# Editing a minibinder against high molecular weight rubredoxin

The target, bacterial high molecular weight rubredoxin (possibly a single domain of it): MPLDPTTINKIMWSIPNILCLIGSRHEDEWNAMTQSWVTQVAMEPVLVAVSIDTTAVTNRLIKAGGSFSINIWDRTDTRPFVKFSKPATKQGMTLNERPIREGVTGTPIFEEAVAYLECSVWETVACGTHDLFIGEVVDADIVGADGIGDVARMEDTRMKYGGVKRGGH

The starting design, a 68-residue minibinder: KIDFSELSDDEFIELARRLANSDDEDDREEFNELFQYFIQNDDDDDDEMLDAFIDILRNGKAYLILYI

Modelled complex:
Amino acid sequence: MPLDPTTINKIMWSIPNILCLIGSRHEDEWNAMTQSWVTQVAMEPVLVAVSIDTTAVTNRLIKAGGSFSINIWDRTDTRPFVKFSKPATKQGMTLNERPIREGVTGTPIFEEAVAYLECSVWETVACGTHDLFIGEVVDADIVGADGIGDVARMEDTRMKYGGVKRGGH
Amino acid sequence: KIDFSELSDDEFIELARRLANSDDEDDREEFNELFQYFIQNDDDDDDEMLDAFIDILRNGKAYLILYI
Repeated sequence: MPLDPTTINKIMWSIPNILCLIGSRHEDEWNAMTQSWVTQVAMEPVLVAVSIDTTAVTNRLIKAGGSFSINIWDRTDTRPFVKFSKPATKQGMTLNERPIREGVTGTPIFEEAVAYLECSVWETVACGTHDLFIGEVVDADIVGADGIGDVARMEDTRMKYGGVKRGGH
Repeated sequence: KIDFSELSDDEFIELARRLANSDDEDDREEFNELFQYFIQNDDDDDDEMLDAFIDILRNGKAYLILYI
């Protein structure tokens, strides 16, 4: 029997996900994007995976630059996740008017993030509509004044990502 | 279908509020289309509209499907 799209969407949307900004850079081209398909996949080395649509600017920049950052956000400020749903605008050391610095990987680190991971790409796996980037964590810090705190997550926002692809383009 | 490009800001927000709070699933789907239109046509100077959309989303019955 073919999979029922409504059932698949309901199931996939029930899985808890963090919301974060994935930073990327190659030469003078910088971006950050909203993403929730992020998970740890190994302990030694410490490997994380992010799944990125093959058509995204961030997909191209991770492939070209070989690195990405994962920027963890406070749950009370959900505006970035709307703004970073399309390619970001860089002006000086800002993306979408939010301050960034260059991390040890050369990728953008958001000053407003409560924590971050910087990853060097370990492996890339083609997954149809997405590529899975497996990254080795090479730098990390907790930078929020009160620790990592209560982080942004999908279930608090009424945003959804997953299941079968909806129309659009 | 409503042509979103012809709406004033006030009409846009009133439509968003009505669709997001509807018991009709088709209206909640149209809310998603309205929000997608806003994302694609938003400029960086329109933070008041963004704040209104986020508030409507959080307090309503609709979802925003991310196209990322």

The site had two parts. The binder's second and third helices lay against a target helix bearing Arg79, Val82 and Lys83. The binder's extended tail, residues 60 to 68, ran along the target's Arg158–Tyr161 loop and ended beside its Thr34, Gln35 and Ser85.

All structures and binding effects here, however plausible, are computed predictions and not measurements. A script chose the edits, applying each set to the best design so far, the incumbent.

## The tip of the tail and the third helix

Ile68→His was predicted to make the binder looser than the starting design. Histidine kept the packing on target Thr34, Gln35 and Tyr161 and the backbone hydrogen bond to Tyr161, but lost Ser85. A flat, polar ring probably suited this niche less well than an aliphatic side chain.

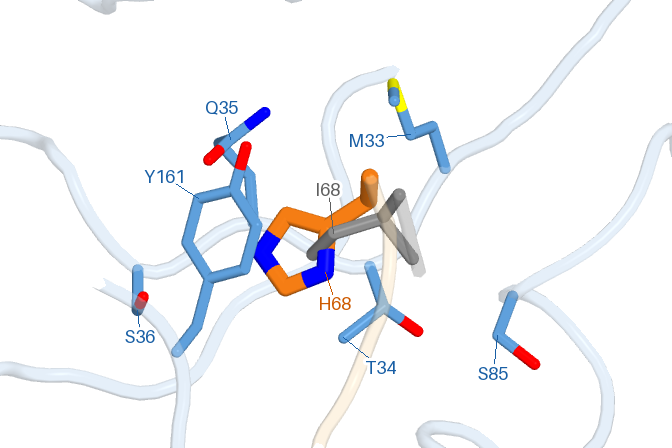
Ile68→His beside target Thr34, Gln35, Ser85 and Tyr161, with the old side chain gray, the new one orange and target residues blue. Throughout, dashed lines are the polar contacts of just the one model drawn; the text counts only contacts that most of the models share.

Ile54→Leu/Arg58→Asn produced tighter predicted binding and became the incumbent. Leu54 still packed on target Arg79, though no longer on Val82. Arg58 had grazed the target's Thr78, Asp156 and Arg158, whereas asparagine brushed only Arg158. Removing a positive charge near target arginines may have helped, but the contacts showed no obvious gain.

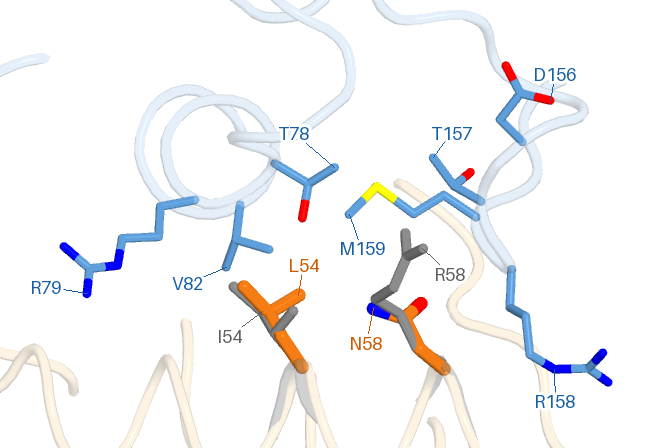
Ile54→Leu/Arg58→Asn near target Arg79, Val82 and Arg158.

The Leu50→Ala/Tyr63→Asn/Leu64→Ile/Leu66→His candidate was expected to be far less able to bind, and could not be placed reliably on the target. Leu50 had rested on target Arg79, Val82 and Lys83, while the three tail residues had lined the Arg158–Tyr161 loop. Stripping hydrophobic surface from both parts of the site was probably too much.

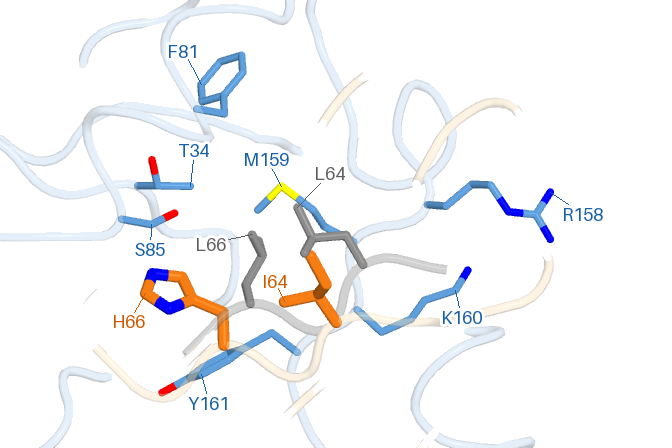
Leu64→Ile and Leu66→His along target Arg158 to Tyr161.

For Asp42→Ser/Asn58→Glu, modelled affinity was about the same as the incumbent's, and neither edit was kept. Position 42 traded a salt bridge with target Lys83 for a backbone hydrogen bond to Lys86. Glu58, like asparagine, only skimmed target Arg158, so its charge apparently found little to do.

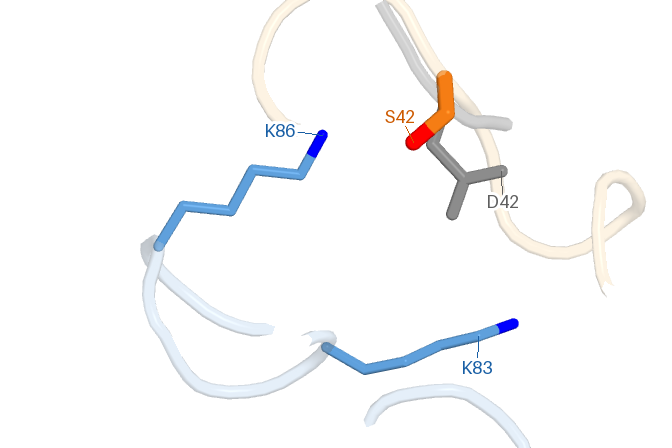
Asp42→Ser beside target Lys83 and Lys86.

With Ile68→Leu, affinity was estimated to be close to that of the incumbent, which stayed. Leucine packed on the same target residues, Ser85 included, although the backbone hydrogen bond to Tyr161 dropped out. The niche seemed indifferent to where the side chain branched.

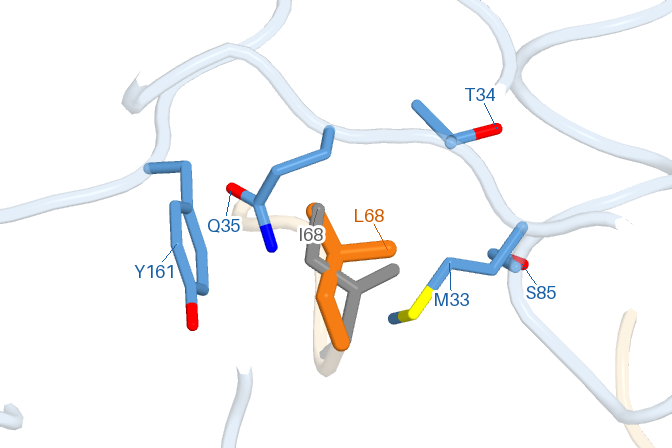
Ile68→Leu among target Thr34, Gln35, Ser85 and Tyr161.

## Along the target's basic residues

Gln36→His/Asp47→Glu/Ile65→Tyr/Ile68→Leu was predicted to make a tighter binder, and all four edits were carried forward. The longer acid at 47 moved its salt bridge from target Lys83 to Arg79. Tyr65 kept isoleucine's packing on target Trp13 and Lys160 and also reached Lys165. Leu68 switched its backbone hydrogen bond from Tyr161 to His169, while His36 made no lasting contact. Since Leu68 alone had been neutral, the other edits or their combination presumably mattered.

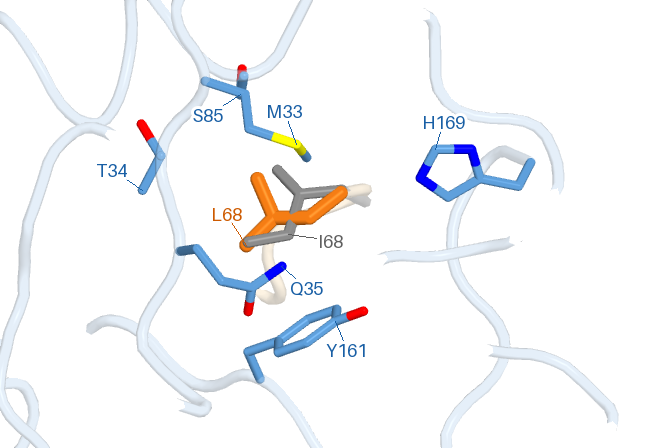
Ile68→Leu with target Thr34, Gln35, Tyr161 and His169.

Glu47→Ile/Leu57→Tyr gave much weaker computed binding. Isoleucine forfeited the salt bridge to target Arg79. Tyr57 packed on target Arg158, as leucine had, and added hydrogen bonds to the backbone of Thr157, Arg158 and Met159. However, binder Lys61 lost its backbone bond to Arg158 and binder Leu66 came off Tyr161, so the bigger ring may have disturbed the tail.

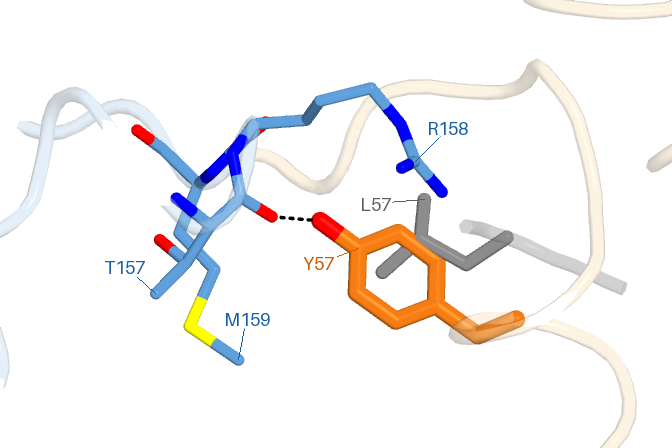
Leu57→Tyr against target Thr157, Arg158 and Met159.

The Leu50→Tyr/Tyr65→Asp candidate was modelled as less able to bind. Tyr50 preserved leucine's packing and added hydrogen bonds to the backbone of target Arg79 and Lys83. Asp65 formed a salt bridge with target Arg166 but gave up Trp13, Lys160 and Lys165. The new polar contacts may not have repaid that lost packing.

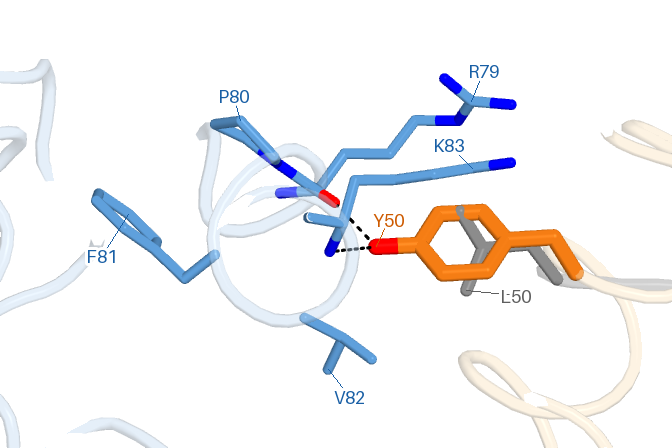
Leu50→Tyr over target Arg79, Val82 and Lys83.

For Leu57→Tyr/Asn58→Trp, predicted affinity was far lower than the incumbent's. Trp58 found new packing on target Thr78 and Thr157, and Tyr57 again bonded to the loop's backbone. Once more, binder Lys61 lost its bond to Arg158 and Leu66 its contact with Tyr161. The repetition cast suspicion on Tyr57, although it was never tried alone.

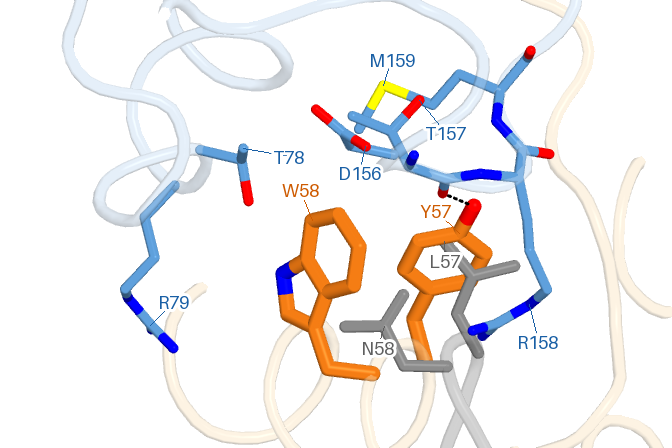
Leu57→Tyr/Asn58→Trp near target Thr78, Thr157 and Arg158.

## The tail and the target's C-terminal loop

Leu68→Asn had an estimated affinity below the incumbent's. Asparagine packed on target Met33 and Tyr161 but abandoned Thr34, Gln35, Ser85 and the backbone bond to His169. As with histidine, a polar side chain seemed a poor filling for this niche.

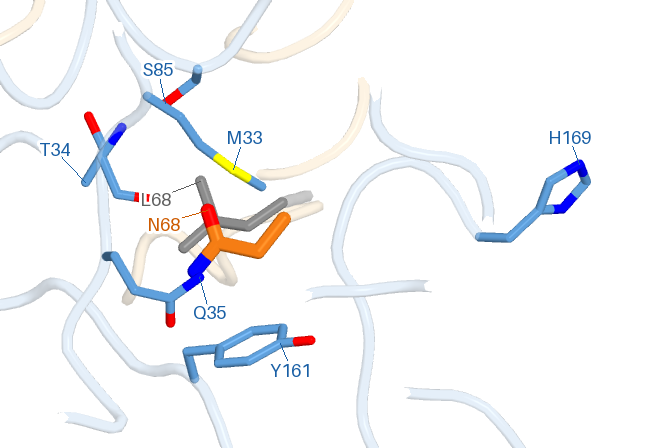
Leu68→Asn near target Met33, Thr34, Gln35 and Tyr161.

Asp42→Ala/Leu64→Met/Tyr65→Leu/Tyr67→Phe was expected to make a much looser binder. Each edit shed something on the target: Ala42 the Lys83 salt bridge, Met64 the packing on Met159, Leu65 that on Trp13, and Phe67 that on Gly168. The backbone pairing at 64 survived, so accumulated side-chain losses were a plausible cause.

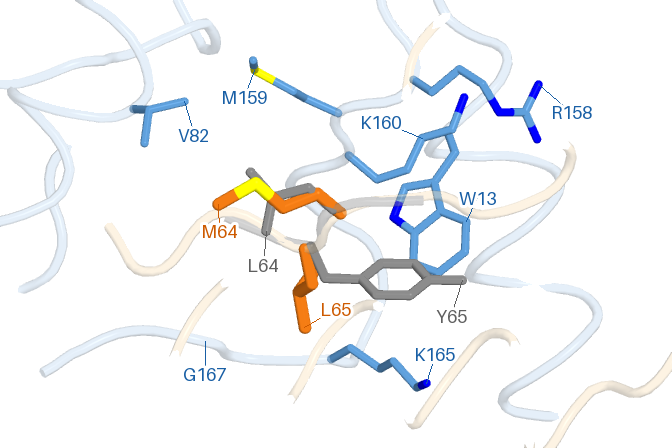
Leu64→Met and Tyr65→Leu with target Trp13, Met159, Lys160 and Lys165.

Tyr67→Asp yielded tighter predicted binding and became the incumbent. Tyrosine had lain on target Gly167 and Gly168, whereas aspartate packed against Arg166 and formed a salt bridge with it. Target Gly167 now made a backbone pairing with binder Leu66, packed against Tyr65 and hydrogen-bonded to Asn32. The small acid apparently matched the arginine while letting the loop settle, outweighing a lost salt bridge between binder Asp51 and target Arg79.

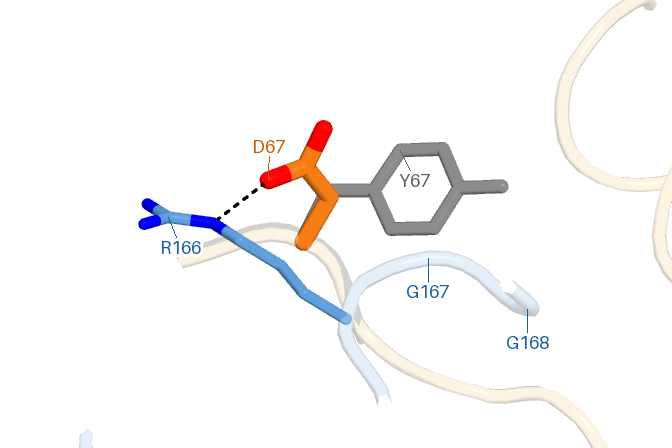
Tyr67→Asp beside target Arg166, Gly167 and Gly168.

The Phe35→Met/Glu47→Phe/Ala62→Ser/Leu64→Tyr candidate was predicted to be less able to bind. Met35 lost phenylalanine's hold on target Val82, and Phe47 replaced the Arg79 salt bridge with packing alone. Ser62 and Tyr64 retained their predecessors' contacts with the target loop, which made the helix edits the likelier cause.

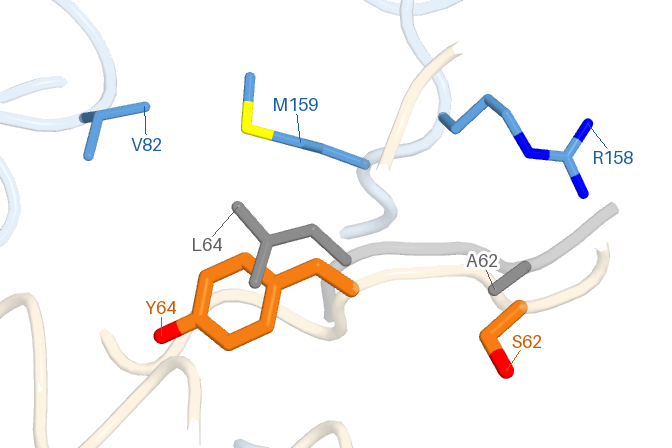
Ala62→Ser and Leu64→Tyr near target Val82, Arg158 and Met159.

For Glu29→Trp/Asp42→Glu/Gly60→Gln/Ala62→Gln, modelled affinity was far lower. Glu29 had hardly reached target Lys165, while tryptophan packed on Arg166 and His169. Binder Asn32 and Tyr65 both lost Gly167, perhaps because the indole displaced that loop. Glu42 failed to keep the salt bridge to target Lys83, and Gln62 lost the backbone bond to Arg158, though Gln60 retained its own.

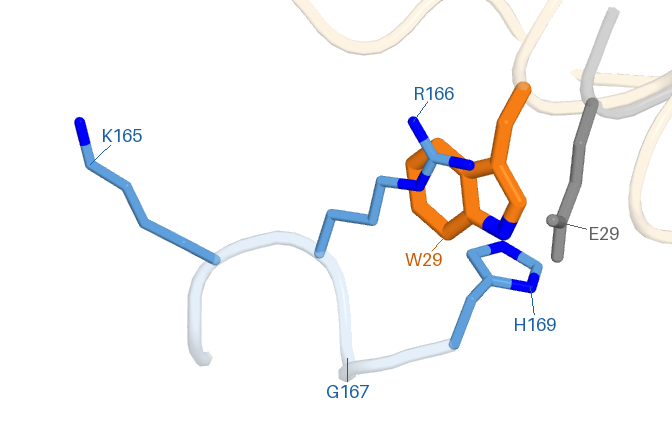
Glu29→Trp beside target Lys165, Arg166 and His169.

## The Arg79–Val82 patch and the tail's hydrophobic residues

Phe35→Glu/Leu54→Ala had an estimated affinity far below the incumbent's, with no dependable bound arrangement. Phe35 had covered target Val82, and Leu54 had leaned on Arg79. Putting a charge by the valine while shortening the leucine probably dismantled the hydrophobic contact between the helices.

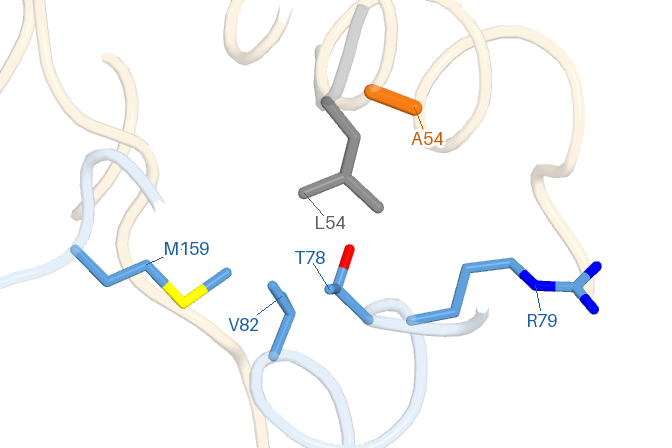
Leu54→Ala, laid onto the earlier design's pose, near target Arg79 and Val82.

Leu54→Ala/Asn58→Ser/Tyr63→Trp/Leu64→Phe was predicted to make a much looser binder, and its position on the target was likewise uncertain. Ala54 again removed the side chain that had packed on target Arg79, making it a suspect. Larger rings replacing Tyr63, which had lain on target Arg158 and Lys160, and neighbouring Leu64 could also have contributed.

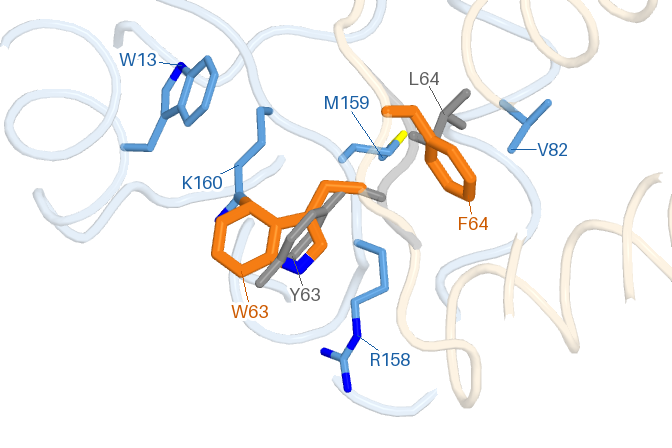
Tyr63→Trp and Leu64→Phe along target Arg158, Met159 and Lys160.

Leu64→Phe alone left computed binding essentially unaltered and was not kept. Phenylalanine lost the packing on target Met159 but preserved the backbone pairing with Arg158 and Lys160. This position seemed to work mainly through its main chain, and Phe64 by itself could not account for the preceding result.

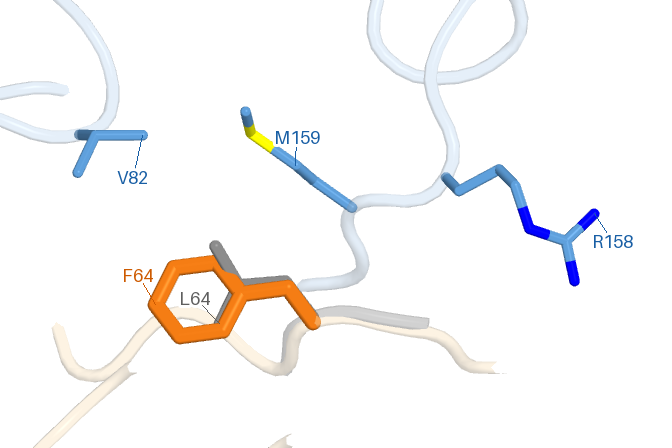
Leu64→Phe near target Val82, Arg158 and Met159.

The Tyr65→Arg/Leu66→Ile candidate was modelled as far less able to bind. Arg65 kept target Trp13 and bonded to the backbone of Gly162, but lost tyrosine's packing on Lys160, Lys165, Gly167 and Gly168. Ile66 held on to target Met159 and Tyr161 and added Ser85, yet both positions lost their backbone pairing with Gly167. A positive charge among lysines, or β-branching at 66, may have loosened the loop.

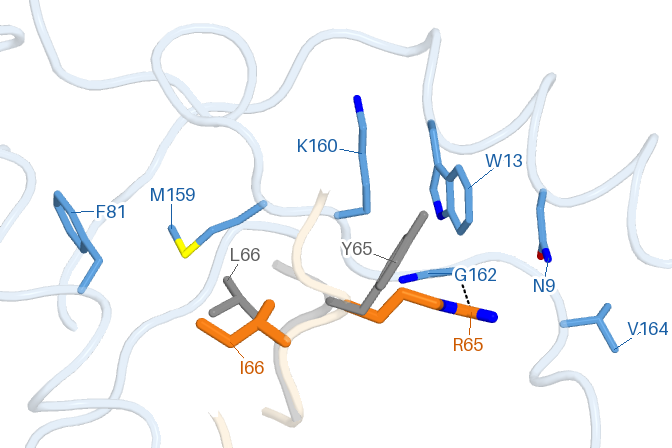
Tyr65→Arg/Leu66→Ile with target Trp13, Met159, Lys160 and Gly162.

For Asp42→Gly/Leu68→Gln, predicted affinity was lower than the incumbent's. Glycine gave up the salt bridge to target Lys83. Gln68 gained hydrogen bonds to target Ser36 but lost the packing on Ser85 and a backbone bond to Arg166. This echoed the other polar residues at 68, though Gly42 may have shared responsibility.

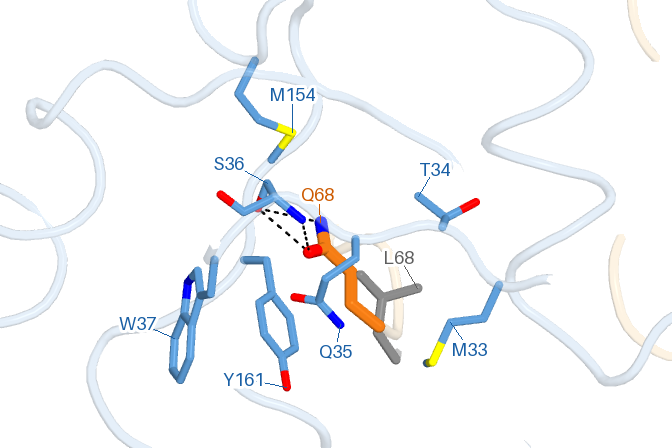
Leu68→Gln near target Thr34, Gln35, Ser36 and Tyr161.

## What the target wants

The best design carried Gln36→His/Asp47→Glu/Ile54→Leu/Arg58→Asn/Ile65→Tyr/Tyr67→Asp/Ile68→Leu. It had a confidently modelled interface and was predicted to bind far better than the start.

Its sequence: KIDFSELSDDEFIELARRLANSDDEDDREEFNELFHYFIQNDDDDDEEMLDAFLDILNNGKAYLYLDL

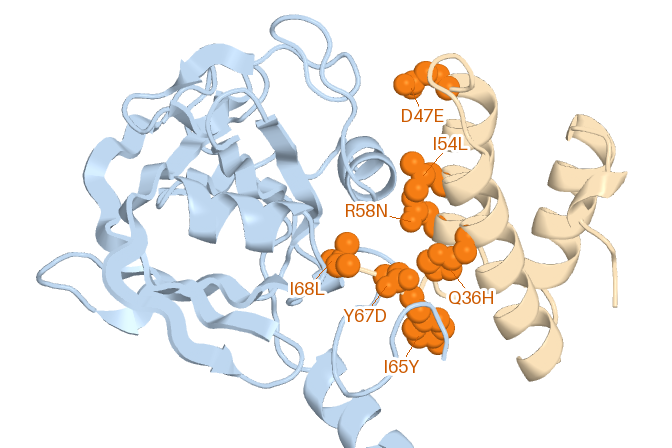
The final complex, with the target pale blue, the binder pale orange and side chains that differ from the start as orange spheres.

The predictions favored a binder tail whose backbone paired with target Arg158, Lys160 and Gly167. The clearest preferences, from single edits, were aspartate at 67 facing target Arg166 and leucine or isoleucine at 68. Position 64 accepted leucine or phenylalanine. Combined edits suggested keeping tyrosine at 65, across target Trp13 and the lysines, and leucine at 66, on Met159 and Tyr161.

On the binder's helices, again judging from combined edits, the predictions favored hydrophobic Phe35, Leu50 and Leu54 over the target's Arg79–Val82 patch, with glutamate at 47 for Arg79 and a modest leucine at 57 against Arg158. They disfavored polar residues at 68, and candidates with a charge at 65, alanine at 50 or 54, or tyrosine at 57. New hydrogen bonds offered little predicted benefit when they came at the expense of packing or the tail's backbone pairing.